Client: How can a nanobody grip a small helical surface that mixes greasy side chains with glutamates and exposed backbone? The target is a carrier domain-containing protein from Streptomyces.

Target sequence: MNIREEVVTVLRGIGFRDDELTDGTVLAADLGIDSTELVEIVVALEQHFGIRVDMDEEGAFRTFGDLVACADRLMSVREG

Starting nanobody: EVQLVESGGGLVQAGGSLRLSCVASGIQDDSALAAWYRQPPGNERDWVATILNDLHRTADSVKGRFTVSRDNAKNTLYLQMNSLEPEDTATYYCWDNNNEIWGQGTLVTVSS

Predicted starting complex, target first:
Amino acid sequence: MNIREEVVTVLRGIGFRDDELTDGTVLAADLGIDSTELVEIVVALEQHFGIRVDMDEEGAFRTFGDLVACADRLMSVREG
Amino acid sequence: EVQLVESGGGLVQAGGSLRLSCVASGIQDDSALAAWYRQPPGNERDWVATILNDLHRTADSVKGRFTVSRDNAKNTLYLQMNSLEPEDTATYYCWDNNNEIWGQGTLVTVSS
Repeated sequence: MNIREEVVTVLRGIGFRDDELTDGTVLAADLGIDSTELVEIVVALEQHFGIRVDMDEEGAFRTFGDLVACADRLMSVREG
Repeated sequence: EVQLVESGGGLVQAGGSLRLSCVASGIQDDSALAAWYRQPPGNERDWVATILNDLHRTADSVKGRFTVSRDNAKNTLYLQMNSLEPEDTATYYCWDNNNEIWGQGTLVTVSS
């Protein structure tokens, strides 16, 4: 499983293009994602990967790369 | 076994309307994220519209003409297509994020 490509698949399903999604892409400033949408996107990622994201412990998701890193870490722990 | 079945496609004149349906069977719980895509003849599959819980998004090329909706009691995703143009001719697919599955597609042909 390629975690980055799966996160891209979810965001493509929300209407973002692949070329907009780089590690430095700022979710709010570059993609226009507000805090309510971010919560919903995290729910979509939880369902896609079968994981639970503790947003208090994960801190702020500022960039696309933050989402990928979070998913990657949680999938590694879950598989252990 | 989860399956998605699209229906409602057909031949329609430019300016016309169609409503597509995507019925999910064998699904466990509602997916927060579900979407419509389309694949024009000889082209790649393109994103069209999305439901993400109560939030809706639509592609710029169809904004104001297409509306996505969902009836969770019927496990059905809809795409209302108005003011159809020949460029809307494509096979339309629904996609479910939770189960990571596609329907078989329904063909829409818009004649001038």

Consultant: It has to cover the greasy parts while giving the polar groups partners. All structures and binding outcomes here are computed predictions, not assay measurements. Numbering runs sequentially along each chain, with no antibody scheme.

Client: The first trial changes R to N at position 57 in CDR2. The arginine lies against target I14 and F16 and forms a salt bridge with E37. Is this a predicted gain of binding?

Consultant: No, a large predicted loss, with no reliable pose. Asparagine probably lacks both the reach and the charge for this spot.

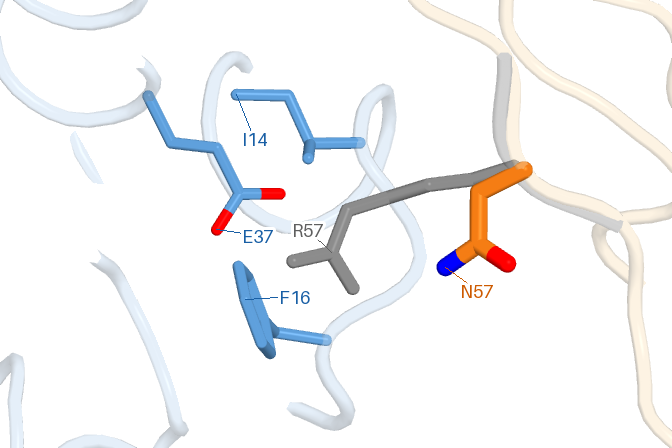
R to N at position 57, laid onto the earlier pose near target I14, F16 and E37, with the old side chain gray, the new one orange and target residues blue. Here and below, any dashes link polar atoms that lie close in one sampled model; the discussion ignores those that don't recur across predictions.

Client: Take L to P at position 52 in CDR2, where leucine touches target I14, E40 and I41. Is the expected effect positive, negative or null?

Consultant: Strongly negative in the prediction, and the pose becomes uncertain. Proline may both remove nonpolar contact and distort the loop.

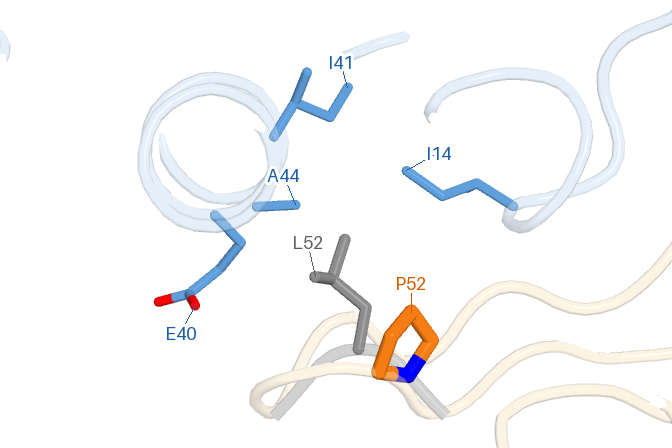
L to P at position 52, with target I14, E40, I41 and A44.

Client: What is expected from N to D at position 98 in CDR3? The asparagine only grazes target Q47.

Consultant: Binding is likely much impaired. Aspartate also grazes Q47, while binder N97 loses its hydrogen bond to the target's A44 backbone. Added negative charge may be unwelcome, but the local contact doesn't explain so large a drop.

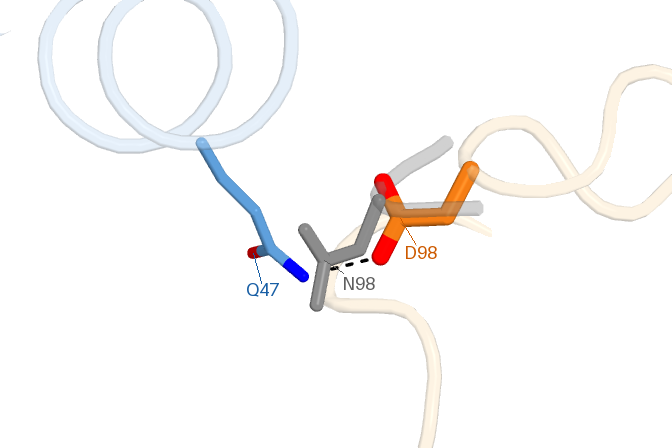
N to D at position 98, with target Q47.

Client: Binder L33 in CDR1 rests against target V10, I14 and A44. Does L to W at position 33 improve the modelled fit?

Consultant: No, predicted binding worsens greatly, and no dependable pose emerges. The indole is presumably too bulky for that space.

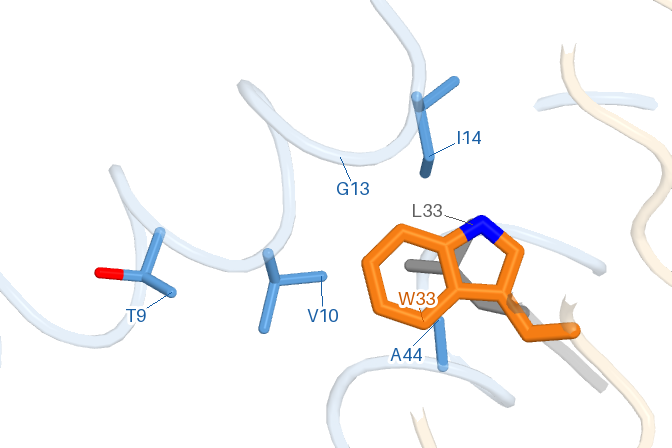
L to W at position 33, with target T9, V10, G13, I14 and A44.

Client: Would N to I at position 53 in CDR2 be preferred? The asparagine touches and hydrogen-bonds to target E40.

Consultant: No, the working design is predicted to bind better. Isoleucine contacts E40 and V43 but cannot make that hydrogen bond, and binder R57 loses its salt bridge. A polar partner seems to suit E40 better.

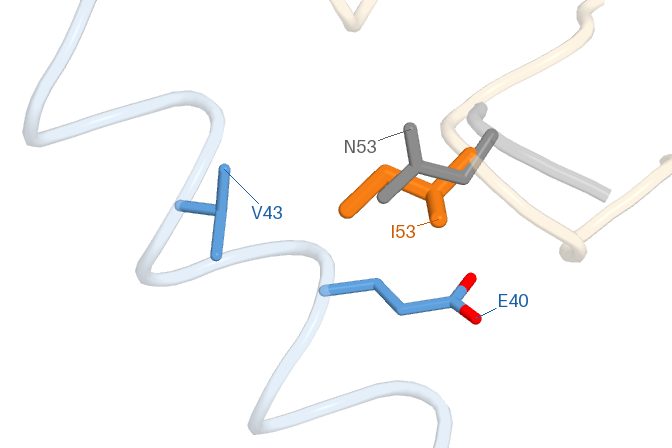
N to I at position 53, with target E40 and V43.

Client: Next is T to S at position 50 in CDR2. Threonine touches target G13 and I14 and hydrogen-bonds to the G13 backbone. Does modelled binding gain?

Consultant: Yes, it gains, and S50 enters the working design. Serine keeps the hydrogen bond and gives up the packing, while binder L33 now reaches G13. Dropping the methyl may let the surfaces settle closer.

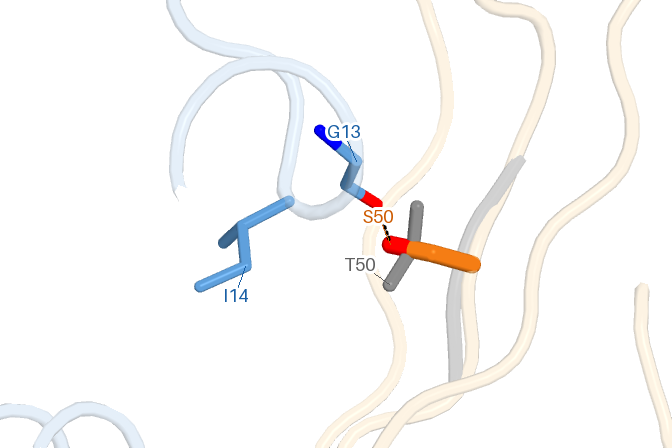
T to S at position 50, with target G13 and I14.

Client: And S to V at position 50, replacing that hydrogen bond donor to target G13? Which way does predicted affinity move?

Consultant: Sharply down. Valine touches G13 and I14 without a hydrogen bond, and binder Y37 loses its own bond to G13. With serine ahead of threonine too, the position appears to favor a small side chain bearing a hydroxyl.

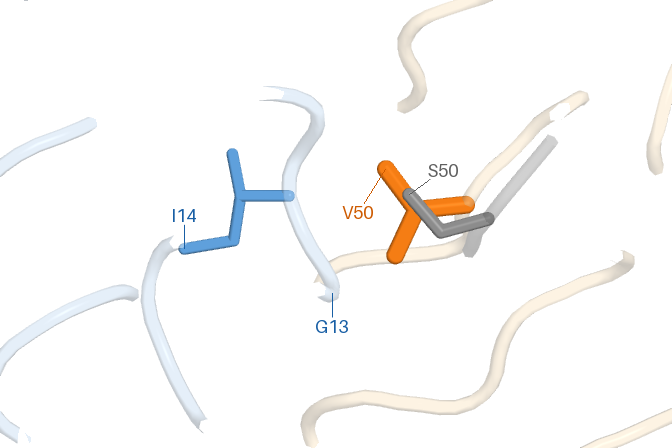
S to V at position 50, with target G13 and I14.

Client: Give me the expected outcome of A to W at position 32 in CDR1, whose backbone hydrogen-bonds to target Q47.

Consultant: Likely far weaker than the working design. Tryptophan leans on Q47, but the backbone bond goes, as do the bonds from binder Y37 and W47 to target G13. The bulk may lever the binder out of position.

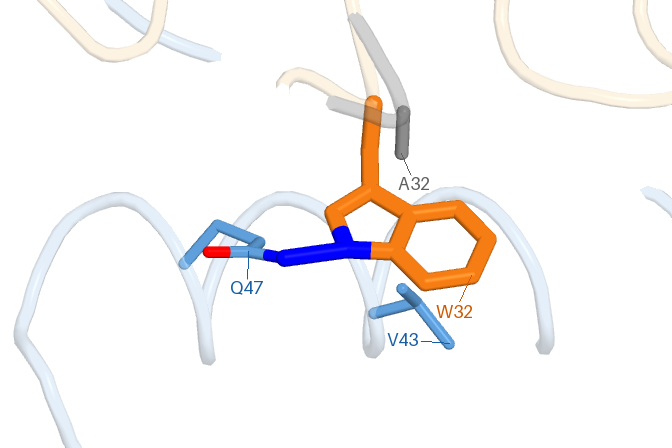
A to W at position 32, with target V43 and Q47.

Client: Binder W95 in CDR3 covers target G13. Does W to S at position 95 improve complementarity?

Consultant: No, modelled binding is much worse. Serine makes no lasting target contact, the pose shifts, and CDR1 loses its backbone bonds to target Q47. A broad ring probably suits the flat surface that glycine leaves.

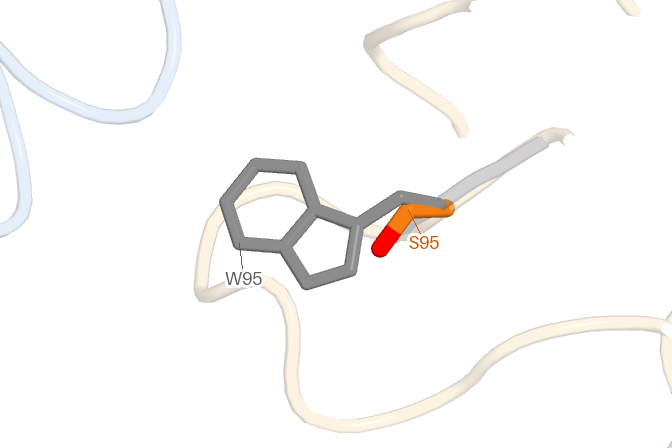
W to S at position 95, with the old binder laid onto the new pose.

Client: Would L to A at position 52 be favored over the leucine that touches target I14, E40 and I41?

Consultant: No, leucine is predicted to bind far better. Alanine merely brushes E40, and binder Y37 and W47 lose their bonds to target G13. It likely leaves a gap over the isoleucines.

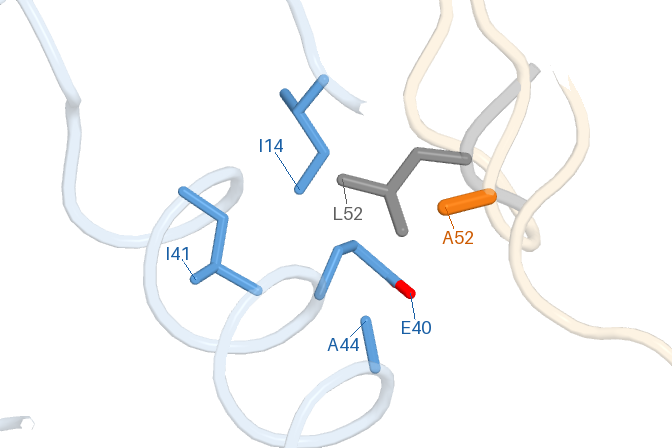
L to A at position 52, with target I14, E40, I41 and A44.

Client: Binder N97 in CDR3 hydrogen-bonds to the target's A44 backbone and to H48, which it also touches. Is N to H at position 97 a predicted gain?

Consultant: No, it is predicted to lose heavily. Histidine still bonds to H48 and adds contact with T9 and V10, but the A44 bond disappears. The ring may be unable to reproduce the amide's bridging geometry.

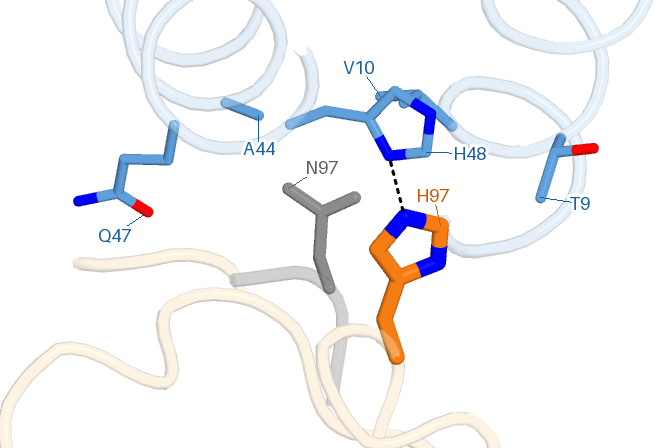
N to H at position 97, with target T9, V10, A44, Q47 and H48.

Client: What about N to L at position 97, again replacing the amide between target A44 and H48? Positive, negative or null?

Consultant: Negative for predicted affinity. Leucine touches V10 and H48 and makes neither hydrogen bond. It costs less than histidine, so shape probably matters alongside polarity.

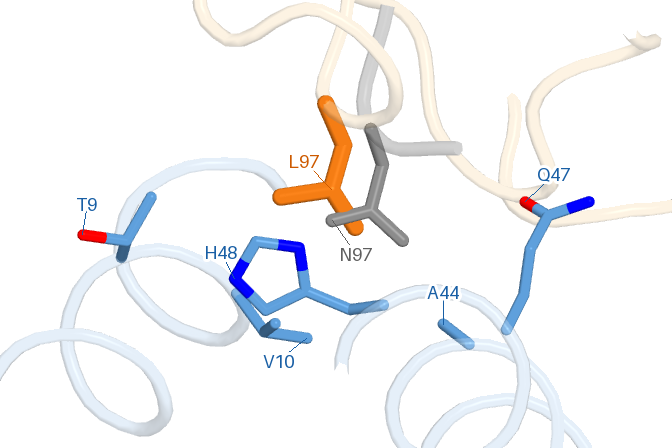
N to L at position 97, with target T9, V10, A44, Q47 and H48.

Client: What is the forecast for L to Y at position 52, the leucine against target I14, E40 and I41?

Consultant: Binding is likely to be severely impaired. Tyrosine keeps I14 and E40 and hydrogen-bonds to target E37, but leaves I41, and several binder contacts with G13 vanish. Given proline and alanine as well, leucine's size and shape seem important.

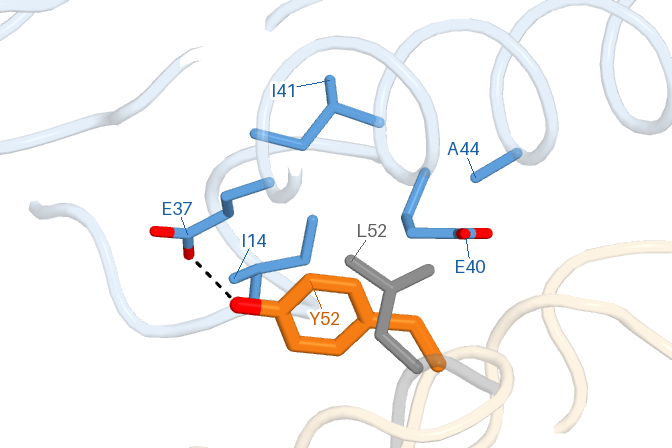
L to Y at position 52, with target I14, E37, E40, I41 and A44.

Client: Binder S31 in CDR1 only skims target Q47. Does S to G at position 31 make a better interface?

Consultant: No, computed binding falls steeply. Glycine has no stable target contact, and neighboring D30 and A32 lose their backbone bonds to Q47. Extra flexibility may unsettle the loop.

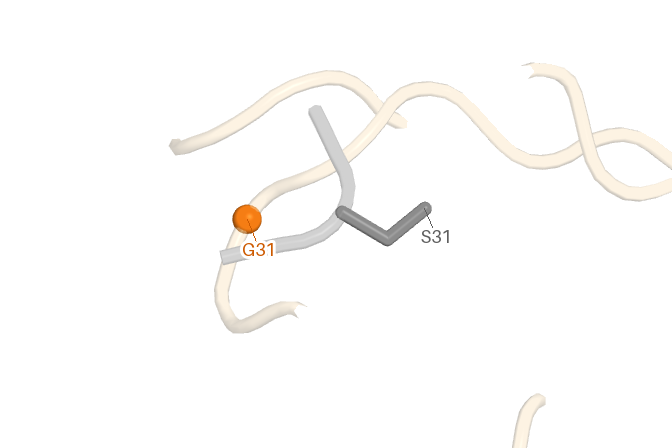
S to G at position 31, with the old binder laid onto the new pose.

Client: Would L to H at position 33 be preferred? The leucine now touches target V10, G13, I14 and A44.

Consultant: No, the working design has the better predicted binding. Histidine keeps V10, G13 and I14 and bonds to the G13 backbone, but A44 contact and CDR1's bonds to target Q47 go. A polar ring seems a poorer match for this nonpolar patch.

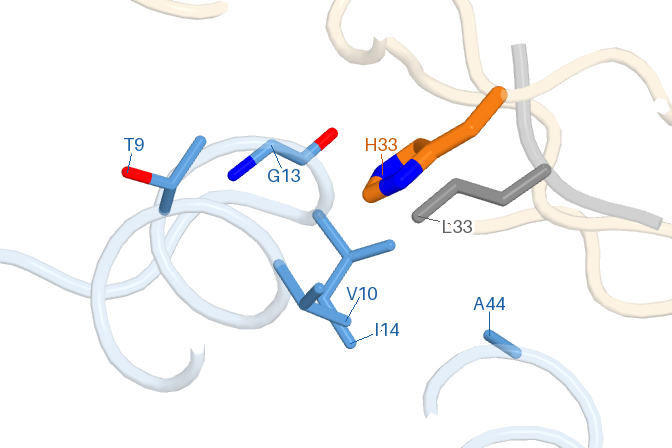
L to H at position 33, with target T9, V10, G13, I14 and A44.

Client: Consider R to M at position 57, where arginine touches target I14 and F16 and pairs with E37. Should we expect a gain?

Consultant: No, expect a large loss. Methionine retains only I14. Together with asparagine, this suggests the position needs both length and positive charge.

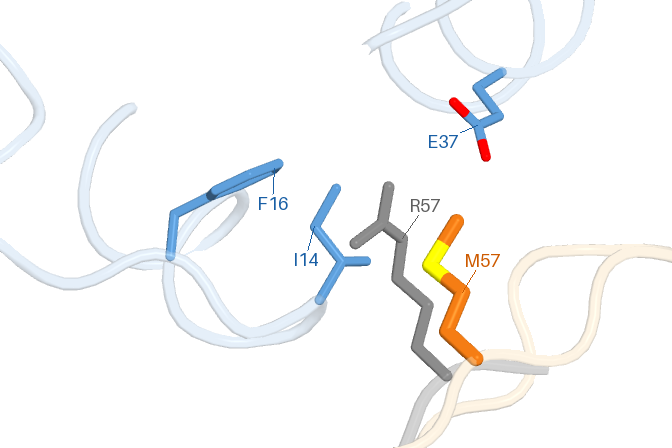
R to M at position 57, with target I14, F16 and E37.

Client: How does L to Q at position 33 affect predicted affinity, given leucine's contacts with target V10, G13, I14 and A44?

Consultant: Very negatively, by the prediction. Glutamine bonds to the V10 backbone and touches G13, but abandons I14 and A44. As with histidine, a new hydrogen bond apparently cannot replace well-fitted hydrocarbon.

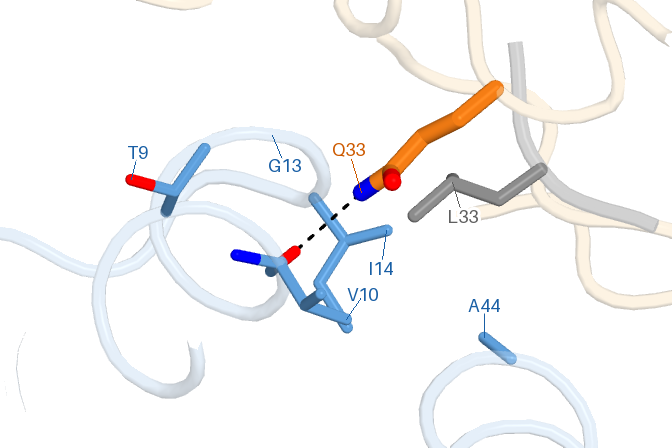
L to Q at position 33, with target T9, V10, G13, I14 and A44.

Client: What is expected of E to D at position 100 in CDR3? The glutamate touches target H48 and sits near the like charge of target E6.

Consultant: Binding is likely improved, and D100 joins the working design. Aspartate still touches H48 and remains near E6, so the repulsion is not evidently relieved. Binder N97 gains a backbone hydrogen bond to H48, suggesting that the shorter side chain lets the loop seat better.

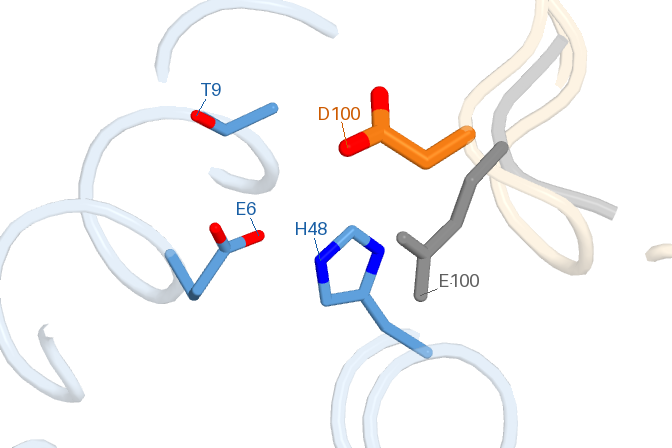
E to D at position 100, with target E6, T9 and H48.

Client: Does N to D at position 97 improve the fit? The asparagine bonds to the target's A44 backbone and, through side chain and backbone, to H48.

Consultant: No, predicted binding worsens. Aspartate still touches and bonds to H48, but the A44 bond and the backbone bond to H48 are lost. A carboxylate cannot donate to a backbone carbonyl, which may explain it; histidine and leucine also missed A44.

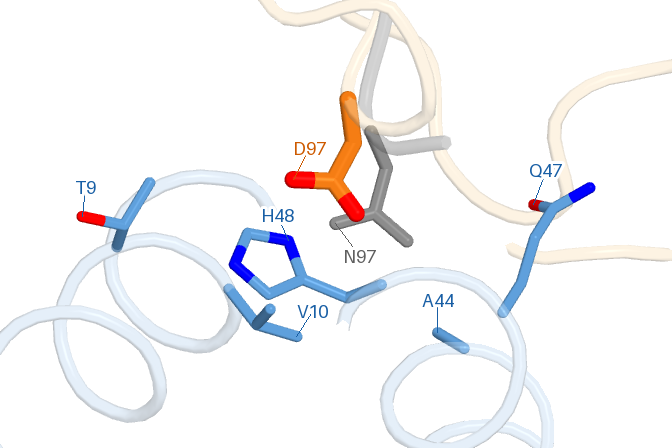
N to D at position 97, with target T9, V10, A44, Q47 and H48.

Client: Which design is best overall?

Consultant: The one carrying T to S at position 50 and E to D at position 100. It is predicted to bind far better than the start, with a confidently modelled interface.

Final sequence: EVQLVESGGGLVQAGGSLRLSCVASGIQDDSALAAWYRQPPGNERDWVASILNDLHRTADSVKGRFTVSRDNAKNTLYLQMNSLEPEDTATYYCWDNNNDIWGQGTLVTVSS

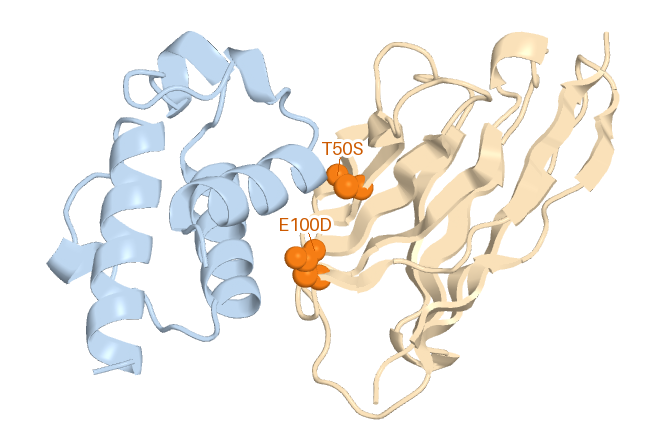
The whole final complex, with the target pale blue, the binder pale orange and the side chains that differ from the start as orange spheres.

Client: So what does this target want from a binder?

Consultant: The predictions favor a close fit around target G13 and I14. Binder Y37 and W47 in the framework, along with a small hydroxyl side chain at 50, hydrogen-bond to the G13 backbone, while W95 covers it. Leucines at binder positions 33 and 52 suit the nonpolar surface of target V10, I14, I41 and A44.

Around that center, they favor binder R57 for target E37 and F16, N53 for E40, N97 for A44 and H48, and aspartate over glutamate at 100. Binder S31 and A32 seem to preserve CDR1's backbone bonds to target Q47.

They disfavor large aromatics at binder positions 32, 33 and 52, shrinking 52 or 95, polar replacements at 33, neutral ones at 57, glycine at 31 and aspartate at 97 or 98. Above all, they discourage buying a new contact at the cost of the hydrogen bonds around target G13.